# Step-by-step notes on a nanobody against a DUF3805 domain-containing protein

The target is a DUF3805 domain-containing protein from Gammaproteobacteria.

Target sequence: MQMLETDWWTIELPPEWEAEQDDEVVVIEDEDGVSCIEISSLVREDGVVSDADLAGFSLDLREEGHTSRPVSVGAWRGELFVHDDAEHHWREWFLRQGGHFVYIAYHCLLEHKHMDDAAVDEILATLEPRNAA

Starting nanobody, numbered sequentially along the chain: QVQLQESGGGLVQAGGSLRLSCAVSGSPFNDVIMDWYRQAPGKQRELVASLSPLEDANYADSVKGRFTITRDNAKNTVYLQMNSLKPEDTAVYYCHAIIFEKYPRIIIKQYWGQGTQVTVSS

Predicted starting complex, target first:
Amino acid sequence: MQMLETDWWTIELPPEWEAEQDDEVVVIEDEDGVSCIEISSLVREDGVVSDADLAGFSLDLREEGHTSRPVSVGAWRGELFVHDDAEHHWREWFLRQGGHFVYIAYHCLLEHKHMDDAAVDEILATLEPRNAA
Amino acid sequence: QVQLQESGGGLVQAGGSLRLSCAVSGSPFNDVIMDWYRQAPGKQRELVASLSPLEDANYADSVKGRFTITRDNAKNTVYLQMNSLKPEDTAVYYCHAIIFEKYPRIIIKQYWGQGTQVTVSS
Repeated sequence: MQMLETDWWTIELPPEWEAEQDDEVVVIEDEDGVSCIEISSLVREDGVVSDADLAGFSLDLREEGHTSRPVSVGAWRGELFVHDDAEHHWREWFLRQGGHFVYIAYHCLLEHKHMDDAAVDEILATLEPRNAA
Repeated sequence: QVQLQESGGGLVQAGGSLRLSCAVSGSPFNDVIMDWYRQAPGKQRELVASLSPLEDANYADSVKGRFTITRDNAKNTVYLQMNSLKPEDTAVYYCHAIIFEKYPRIIIKQYWGQGTQVTVSS
């Protein structure tokens, strides 16, 4: 396991998964190109990220007719949307802890659906918030 | 490009009222979280009010019951109505937007206005 550290969070990656920061998004892909994880984040240093904030962030998905279920990932709490489009399978998390918010999108081609679910779940279970001084 | 432009600041006597405006350009407004922050001299910037696209509002305890945040989606503008102003409300007030951009890649972006001064005299 290799640790990736950003200003706001850390995550552990198996050797076959590589990360690249592209603009304000961290993109994590397995070496076979089957699976892609994208992580965006923000911090409200003087407040908390609320359930109302998460609902606002996910408004477009709900207006498109997608539904969510409540989830916990380690210390993170929030919502998970699972859906397919014409080409890809998606798992999208909207998670909060204190003043931290992370958005996580997993996608793969439909033909690869569920192949990497366990690996993705194990990777995301290592996601920890980090408070930069 | 997204831009936020504040207006409505100024000098007001204690007990008075002001209405701040923040016009947002360069992005669809309906899906944006809008915040007002303030920063007094020598202090850290603090969240004053937040308004979700679903019209859920949150306020700092120090302004609750005195300040109201609203939005006008037709004008792409958020407002902060400030009533019963106190000298402690003296600060630079900043408009802040959180935008969830979804194409071609999903990115959370934050944008800040340049600030507008509010001064409350005793």

The structures, contacts and changes in binding described here all come from computation; none of them was measured in an experiment.

## Step 1: S50R and A57T

Both changes fell in CDR2 of the starting design, the first reference. Together they brought a predicted gain, and the pair was carried forward. The binder's S50 had hydrogen-bonded to the target's R44. R50 instead formed salt bridges with the target's D46 and D53, although it also sat near the like charge of R44. Position 57 had no steady contact before or after. The likely reason for the gain is that a positive side chain suits this acidic patch, but A57T was not tested apart from it.

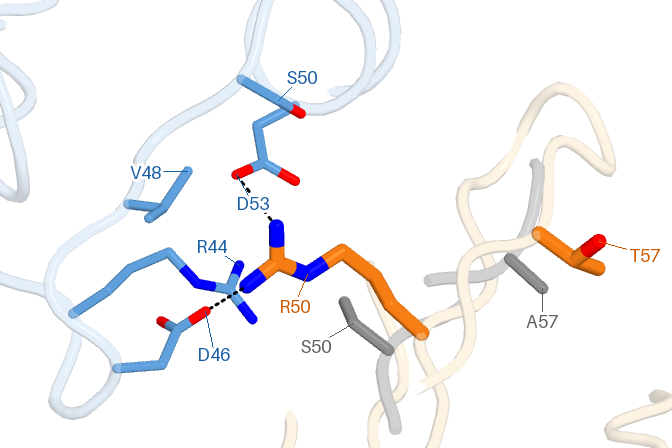
Close-up of S50R and A57T, with the old side chains in gray, the new ones in orange and the target's R44, D46, V48, S50 and D53 in blue. Only one of the repeated predictions is pictured each time, with dashes for its possible hydrogen bonds; the discussion ignores those that don't recur across predictions.

## Step 2: P53A

This single change in CDR2 underperformed the reference in silico by a wide margin, so P53 stayed. The proline had rested against G56 in a helix of the target, and the alanine still touched it. The listed contacts therefore explain little of the loss. One possible reason is that alanine, being smaller, covers less nonpolar surface there.

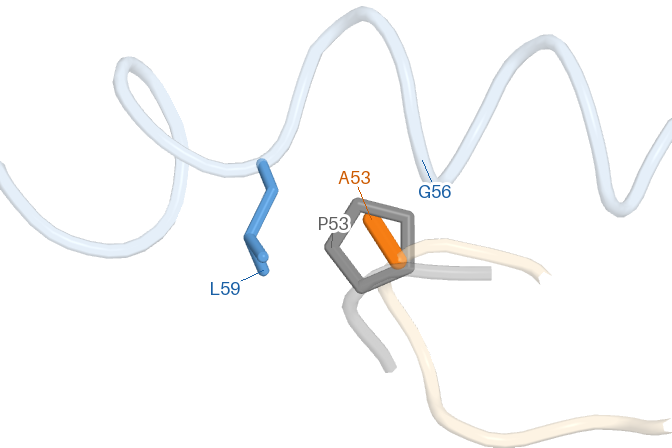
Close-up of P53A, with the target's G56 and L59.

## Step 3: I106A

Trimming this CDR3 residue was predicted to be helpful, and A106 joined the reference. Both the isoleucine and the much smaller alanine touched the target's Y103, so the direct contact survived. The differences lay next door: R105 gained a salt bridge with the target's E38, and I108 gained contacts with S40 and S41. Perhaps the smaller side chain left its neighbors more room to settle against the target.

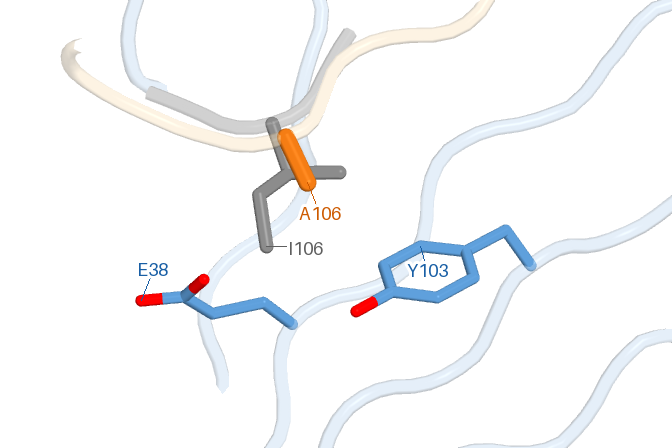
Close-up of I106A, with the target's E38 and Y103.

## Step 4: V32A and S52T

With one change in CDR1 and one in CDR2, predicted affinity rose again, and both were kept. Position 32 touched nothing steadily in either version. S52 had also lacked a steady contact, whereas T52 lay against the target's A52. In the framework, Y37 gained a hydrogen bond to the target's D46. Threonine's extra methyl group may help beside an alanine, but the two changes were never separated, so neither can claim the gain.

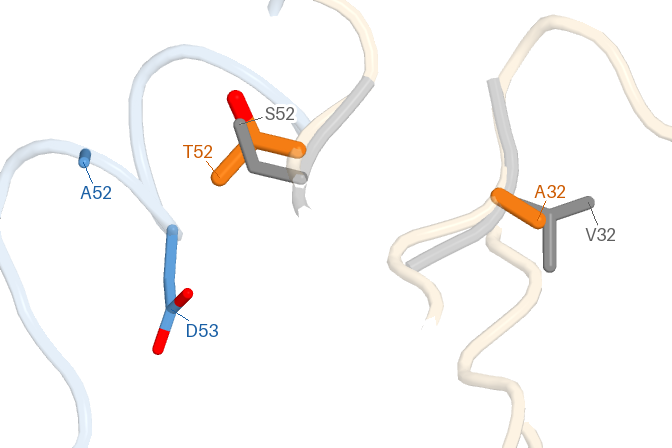
Close-up of V32A and S52T, with the target's A52 and D53.

## Step 5: P104N and Q110E

The predicted effect of these two CDR3 changes was strongly negative, and the reference was left alone. Position 104 had no steady contact with either residue. Q110 had used its side chain to hydrogen-bond to the backbone of the target's V43, and E110 made no steady contact. Y37 also lost its bond to D46. The loss may reflect the swap of a neutral amide for a negative charge, though P104N could have contributed.

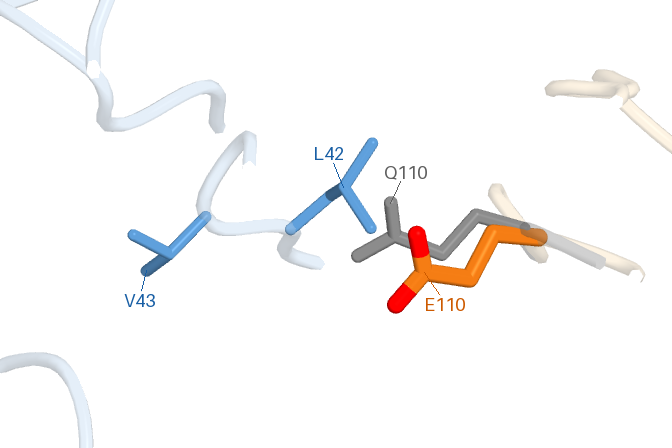
Close-up of Q110E, with the target's L42 and V43.

## Step 6: P53A and F100Y

This pair, in CDR2 and CDR3, was predicted to be very harmful and was dropped. A53 kept only faint contact with G56 and L59 of the target. Y100 still lay against the target's F94 and Y103, as F100 had, and added a hydrogen bond to E92. Elsewhere, R50 lost its salt bridge with D53, and both T52 and D56 lost contact with A52. The new hydrogen bond evidently did not make up for the rest, but the pair does not show how much harm came from F100Y.

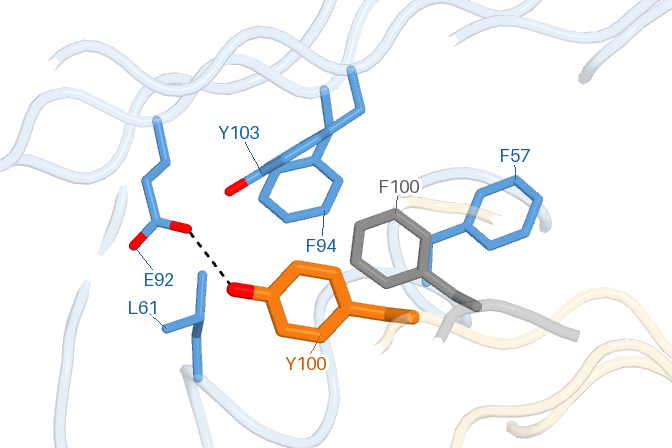
Close-up of F100Y, with the target's F57, L61, E92, F94 and Y103.

## Step 7: P53A and L54P

Two neighboring CDR2 residues changed here, and predicted affinity fell sharply; the reference stood. L54 had nestled against A55 and L59 on the target, while P54 had no steady contact. A53 made only marginal contact with A52 and G56. R50 also lost its salt bridge with D53, although K109 gained one with D23. Losing leucine's larger nonpolar side chain probably hurt, but the cost cannot be divided between the two positions.

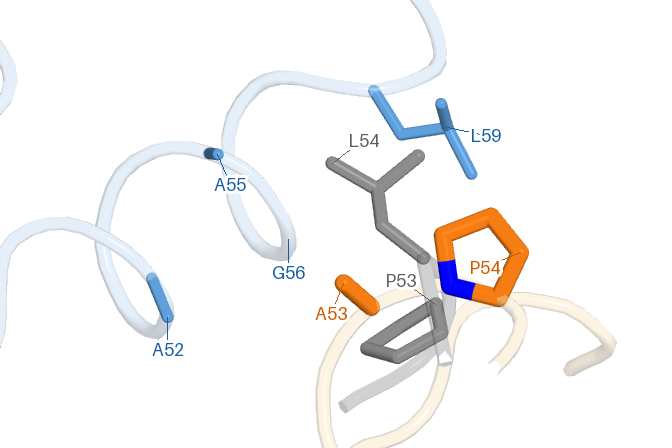
Close-up of P53A and L54P, with the target's A52, A55, G56 and L59.

## Step 8: D35E and L54V

One change in CDR1 and one in CDR2 gave a large predicted loss, so neither was adopted. E35 kept the salt bridge that D35 made with the target's R44. V54 retained only a slight contact with L59, where L54 had reached both A55 and L59. Y37 lost its bond to D46, and I98 lost contact with R44. Valine's smaller side chain may cover this nonpolar spot less well, though this pair leaves open which change mattered more.

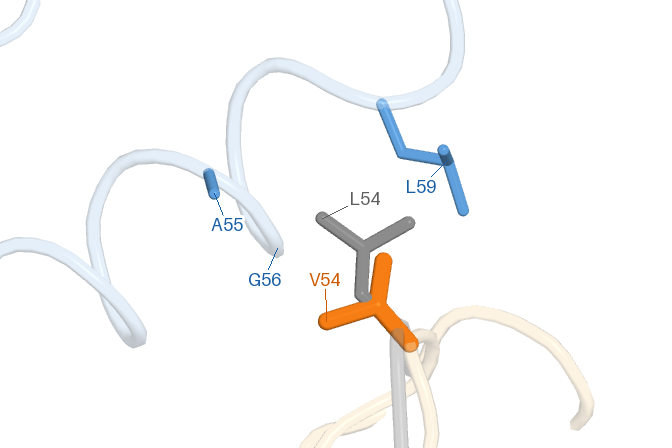
Close-up of L54V, with the target's A55, G56 and L59.

## Step 9: L54P and D56S

Again both changes lay in CDR2, and the variant underperformed in silico, this time by a plain rather than a large margin. The reference remained. P54 lost leucine's contacts with A55 and L59, and S56 only grazed the target's A52, which D56 had contacted firmly. P53 lost touch with G56, and R50 lost its salt bridge with D53. Q110 did gain a contact with L42. Reduced nonpolar contact at position 54 is a reasonable suspect, but D56S was not isolated.

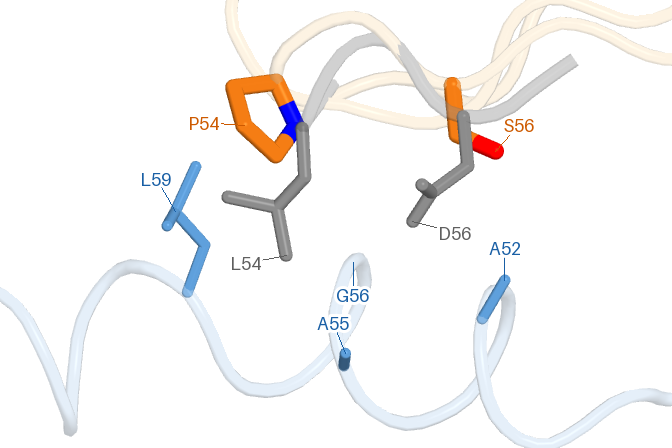
Close-up of L54P and D56S, with the target's A52, A55, G56 and L59.

## Step 10: E55G and I107N

This pair, in CDR2 and CDR3, was predicted to be harmless: it ranked level with the reference, which was not replaced. Position 55 had no steady contact before or after. N107 stayed against the target's V25, as I107 had, and gained a hydrogen bond to S40. The new polar contact may have offset the loss of nonpolar surface.

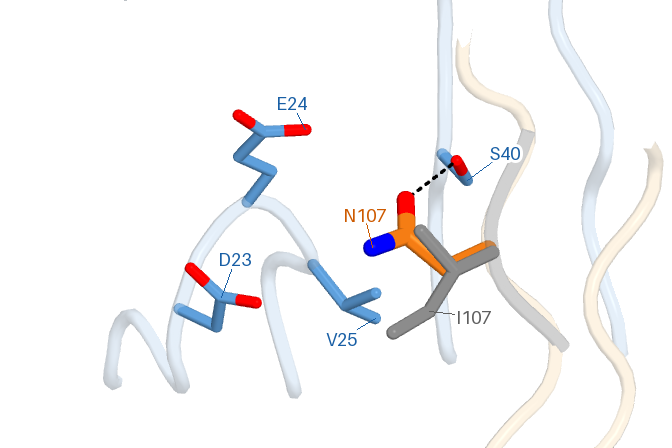
Close-up of I107N, with the target's D23, E24, V25 and S40.

## Step 11: P53A

Here the alanine was tried alone on the newer reference, and the result was a predicted loss, plain in size. P53 was retained. A53 made only light contact with the target's G56. Y37 lost its bond to D46, R50 its salt bridge with D53, and T52 its contact with A52. As in step 2, alanine's smaller nonpolar surface is a plausible reason.

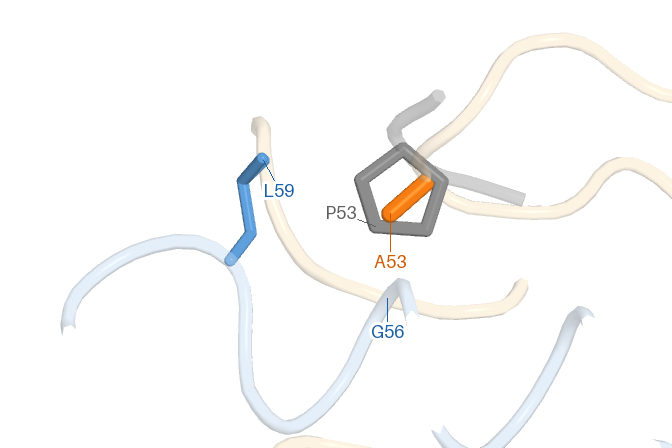
Close-up of P53A, with the target's G56 and L59.

## Step 12: L54P and F100Y

These CDR2 and CDR3 changes together were far behind the reference in predicted affinity and were set aside. P54 had no steady contact in place of leucine's hold on A55 and L59. Y100 hydrogen-bonded to the target's E92 and still met Y103, but no longer F94. T52 and D56 both lost contact with A52. The missing nonpolar contacts probably outweighed the added polar one, with the shares unresolved.

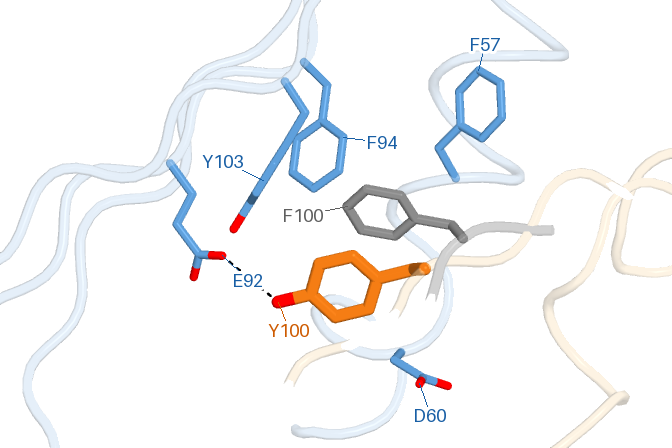
Close-up of F100Y, with the target's F57, D60, E92, F94 and Y103.

## Step 13: D31E and R50Y

Changing these CDR1 and CDR2 residues produced a large predicted loss, and R50 and D31 stayed in the reference. Residue 31 sat near the like charge of the target's D60 in either form. Y50 kept the hydrogen bond to the target's S50 but, being uncharged, could not form the salt bridge that R50 made with D53. That lost charge pairing is the likeliest reason, although D31E came along with it.

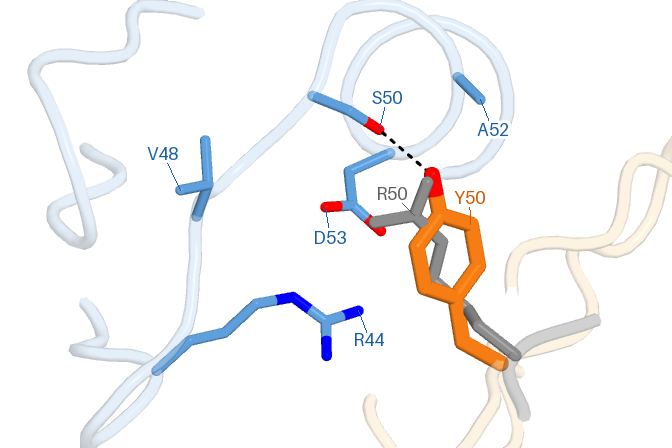
Close-up of R50Y, with the target's R44, V48, S50, A52 and D53.

## Step 14: D35E

Tested alone, this CDR1 change was predicted to be severely harmful, and D35 was kept. Both acids formed a salt bridge with the target's R44, so that contact does not explain the result. Y37 did lose its bond to D46, and T52 its contact with A52. Glutamate's longer side chain may fit less well here, even with the same charge.

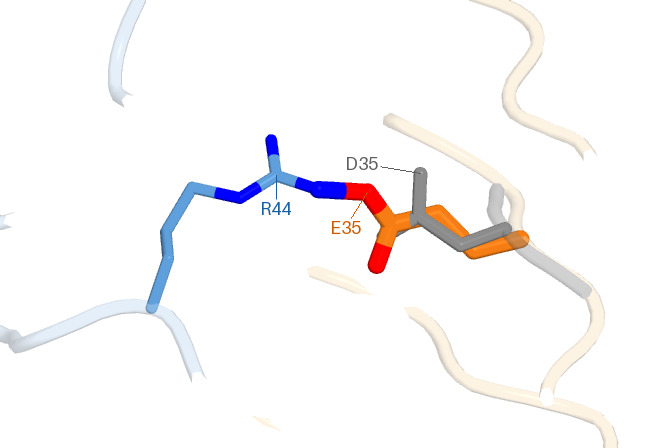
Close-up of D35E, with the target's R44.

## Step 15: F100V and Y103H

Both changes were in CDR3, and the predicted effect was negative; the reference held. F100 had lain against the target's F94 and Y103, whereas V100 touched F57 instead. The binder's own Y103 had no steady contact, and neither did H103. Q110 lost its hydrogen bond to the backbone of V43. Valine lacks the aromatic ring that suits aromatic neighbors, which may account for part of the loss.

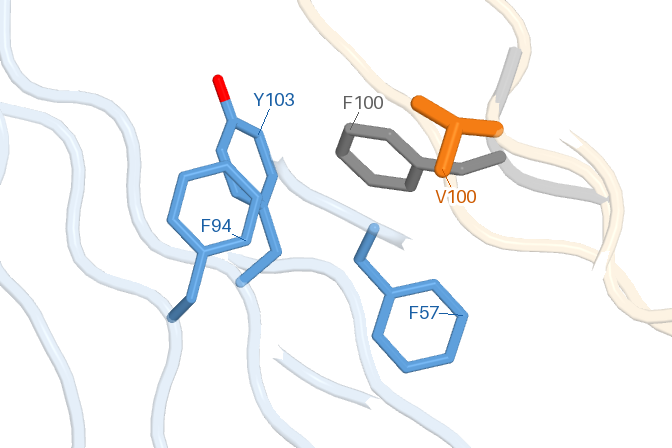
Close-up of F100V, with the target's F57, F94 and Y103.

## Step 16: D35E and D56E

With these CDR1 and CDR2 changes, predicted affinity dropped heavily, and neither was carried forward. E35 kept its salt bridge with R44 but now also sat near the like charge of the target's D46. E56 made only weak contact with A52, and T52 lost its contact there. The result agrees with step 14, where D35E alone was costly; what D56E added is unknown.

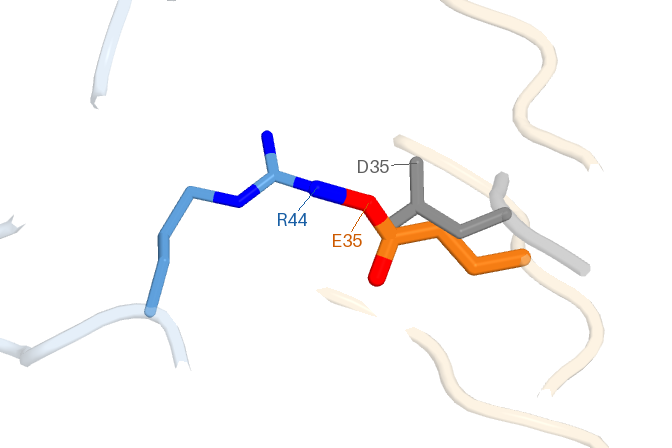
Close-up of D35E, with the target's R44.

## The final reference

The best design overall was the reference set at step 4. It carries V32A, S50R, S52T, A57T and I106A, and is predicted to bind far better than the starting nanobody.

Final sequence: QVQLQESGGGLVQAGGSLRLSCAVSGSPFNDAIMDWYRQAPGKQRELVARLTPLEDTNYADSVKGRFTITRDNAKNTVYLQMNSLKPEDTAVYYCHAIIFEKYPRAIIKQYWGQGTQVTVSS

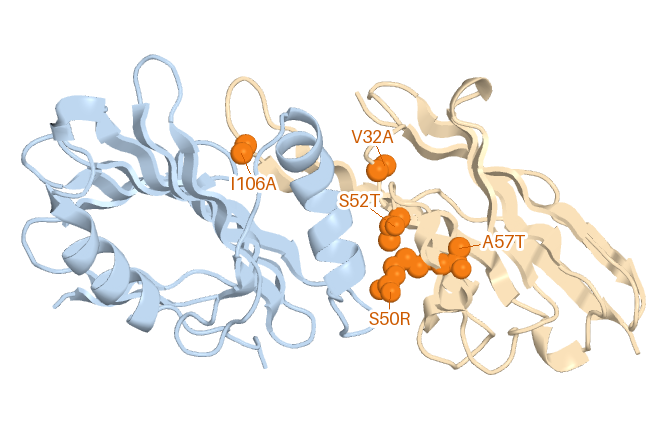
The whole final complex, with the target in pale blue, the binder in pale orange and the side chains that differ from the start as orange spheres.

## What this target wants from a binder

The predictions favor a binder that matches charge on one side of the site and fills nonpolar surface on the other. At position 50, they favor a positive side chain near the target's D46 and D53: arginine arrived in a gain and tyrosine in a large loss, each time with a partner change. At position 35, aspartate should stay opposite R44. Glutamate lost heavily even alone, so the right charge is not enough.

Position 53 favors proline over alanine, which lost both times it was tried alone. Next to it, leucine at 54 covers A55 and L59. Proline and valine there appeared only in losing pairs, so the preference is likely but unproven. The same caution applies to aspartate at 56, where serine and glutamate were tried.

In CDR3, phenylalanine at 100 suits the target's F94 and Y103. Tyrosine and valine both came in losing pairs, so neither was judged alone. Position 106 favors a small alanine, and 107 seems to tolerate either isoleucine or asparagine. Glutamine at 110 is worth keeping for its bond to the backbone of V43, though its replacement was tested only alongside P104N.

The things to avoid are trimming the nonpolar CDR2 tip, lengthening the acid at 35, and counting on one new hydrogen bond to repay lost contacts elsewhere.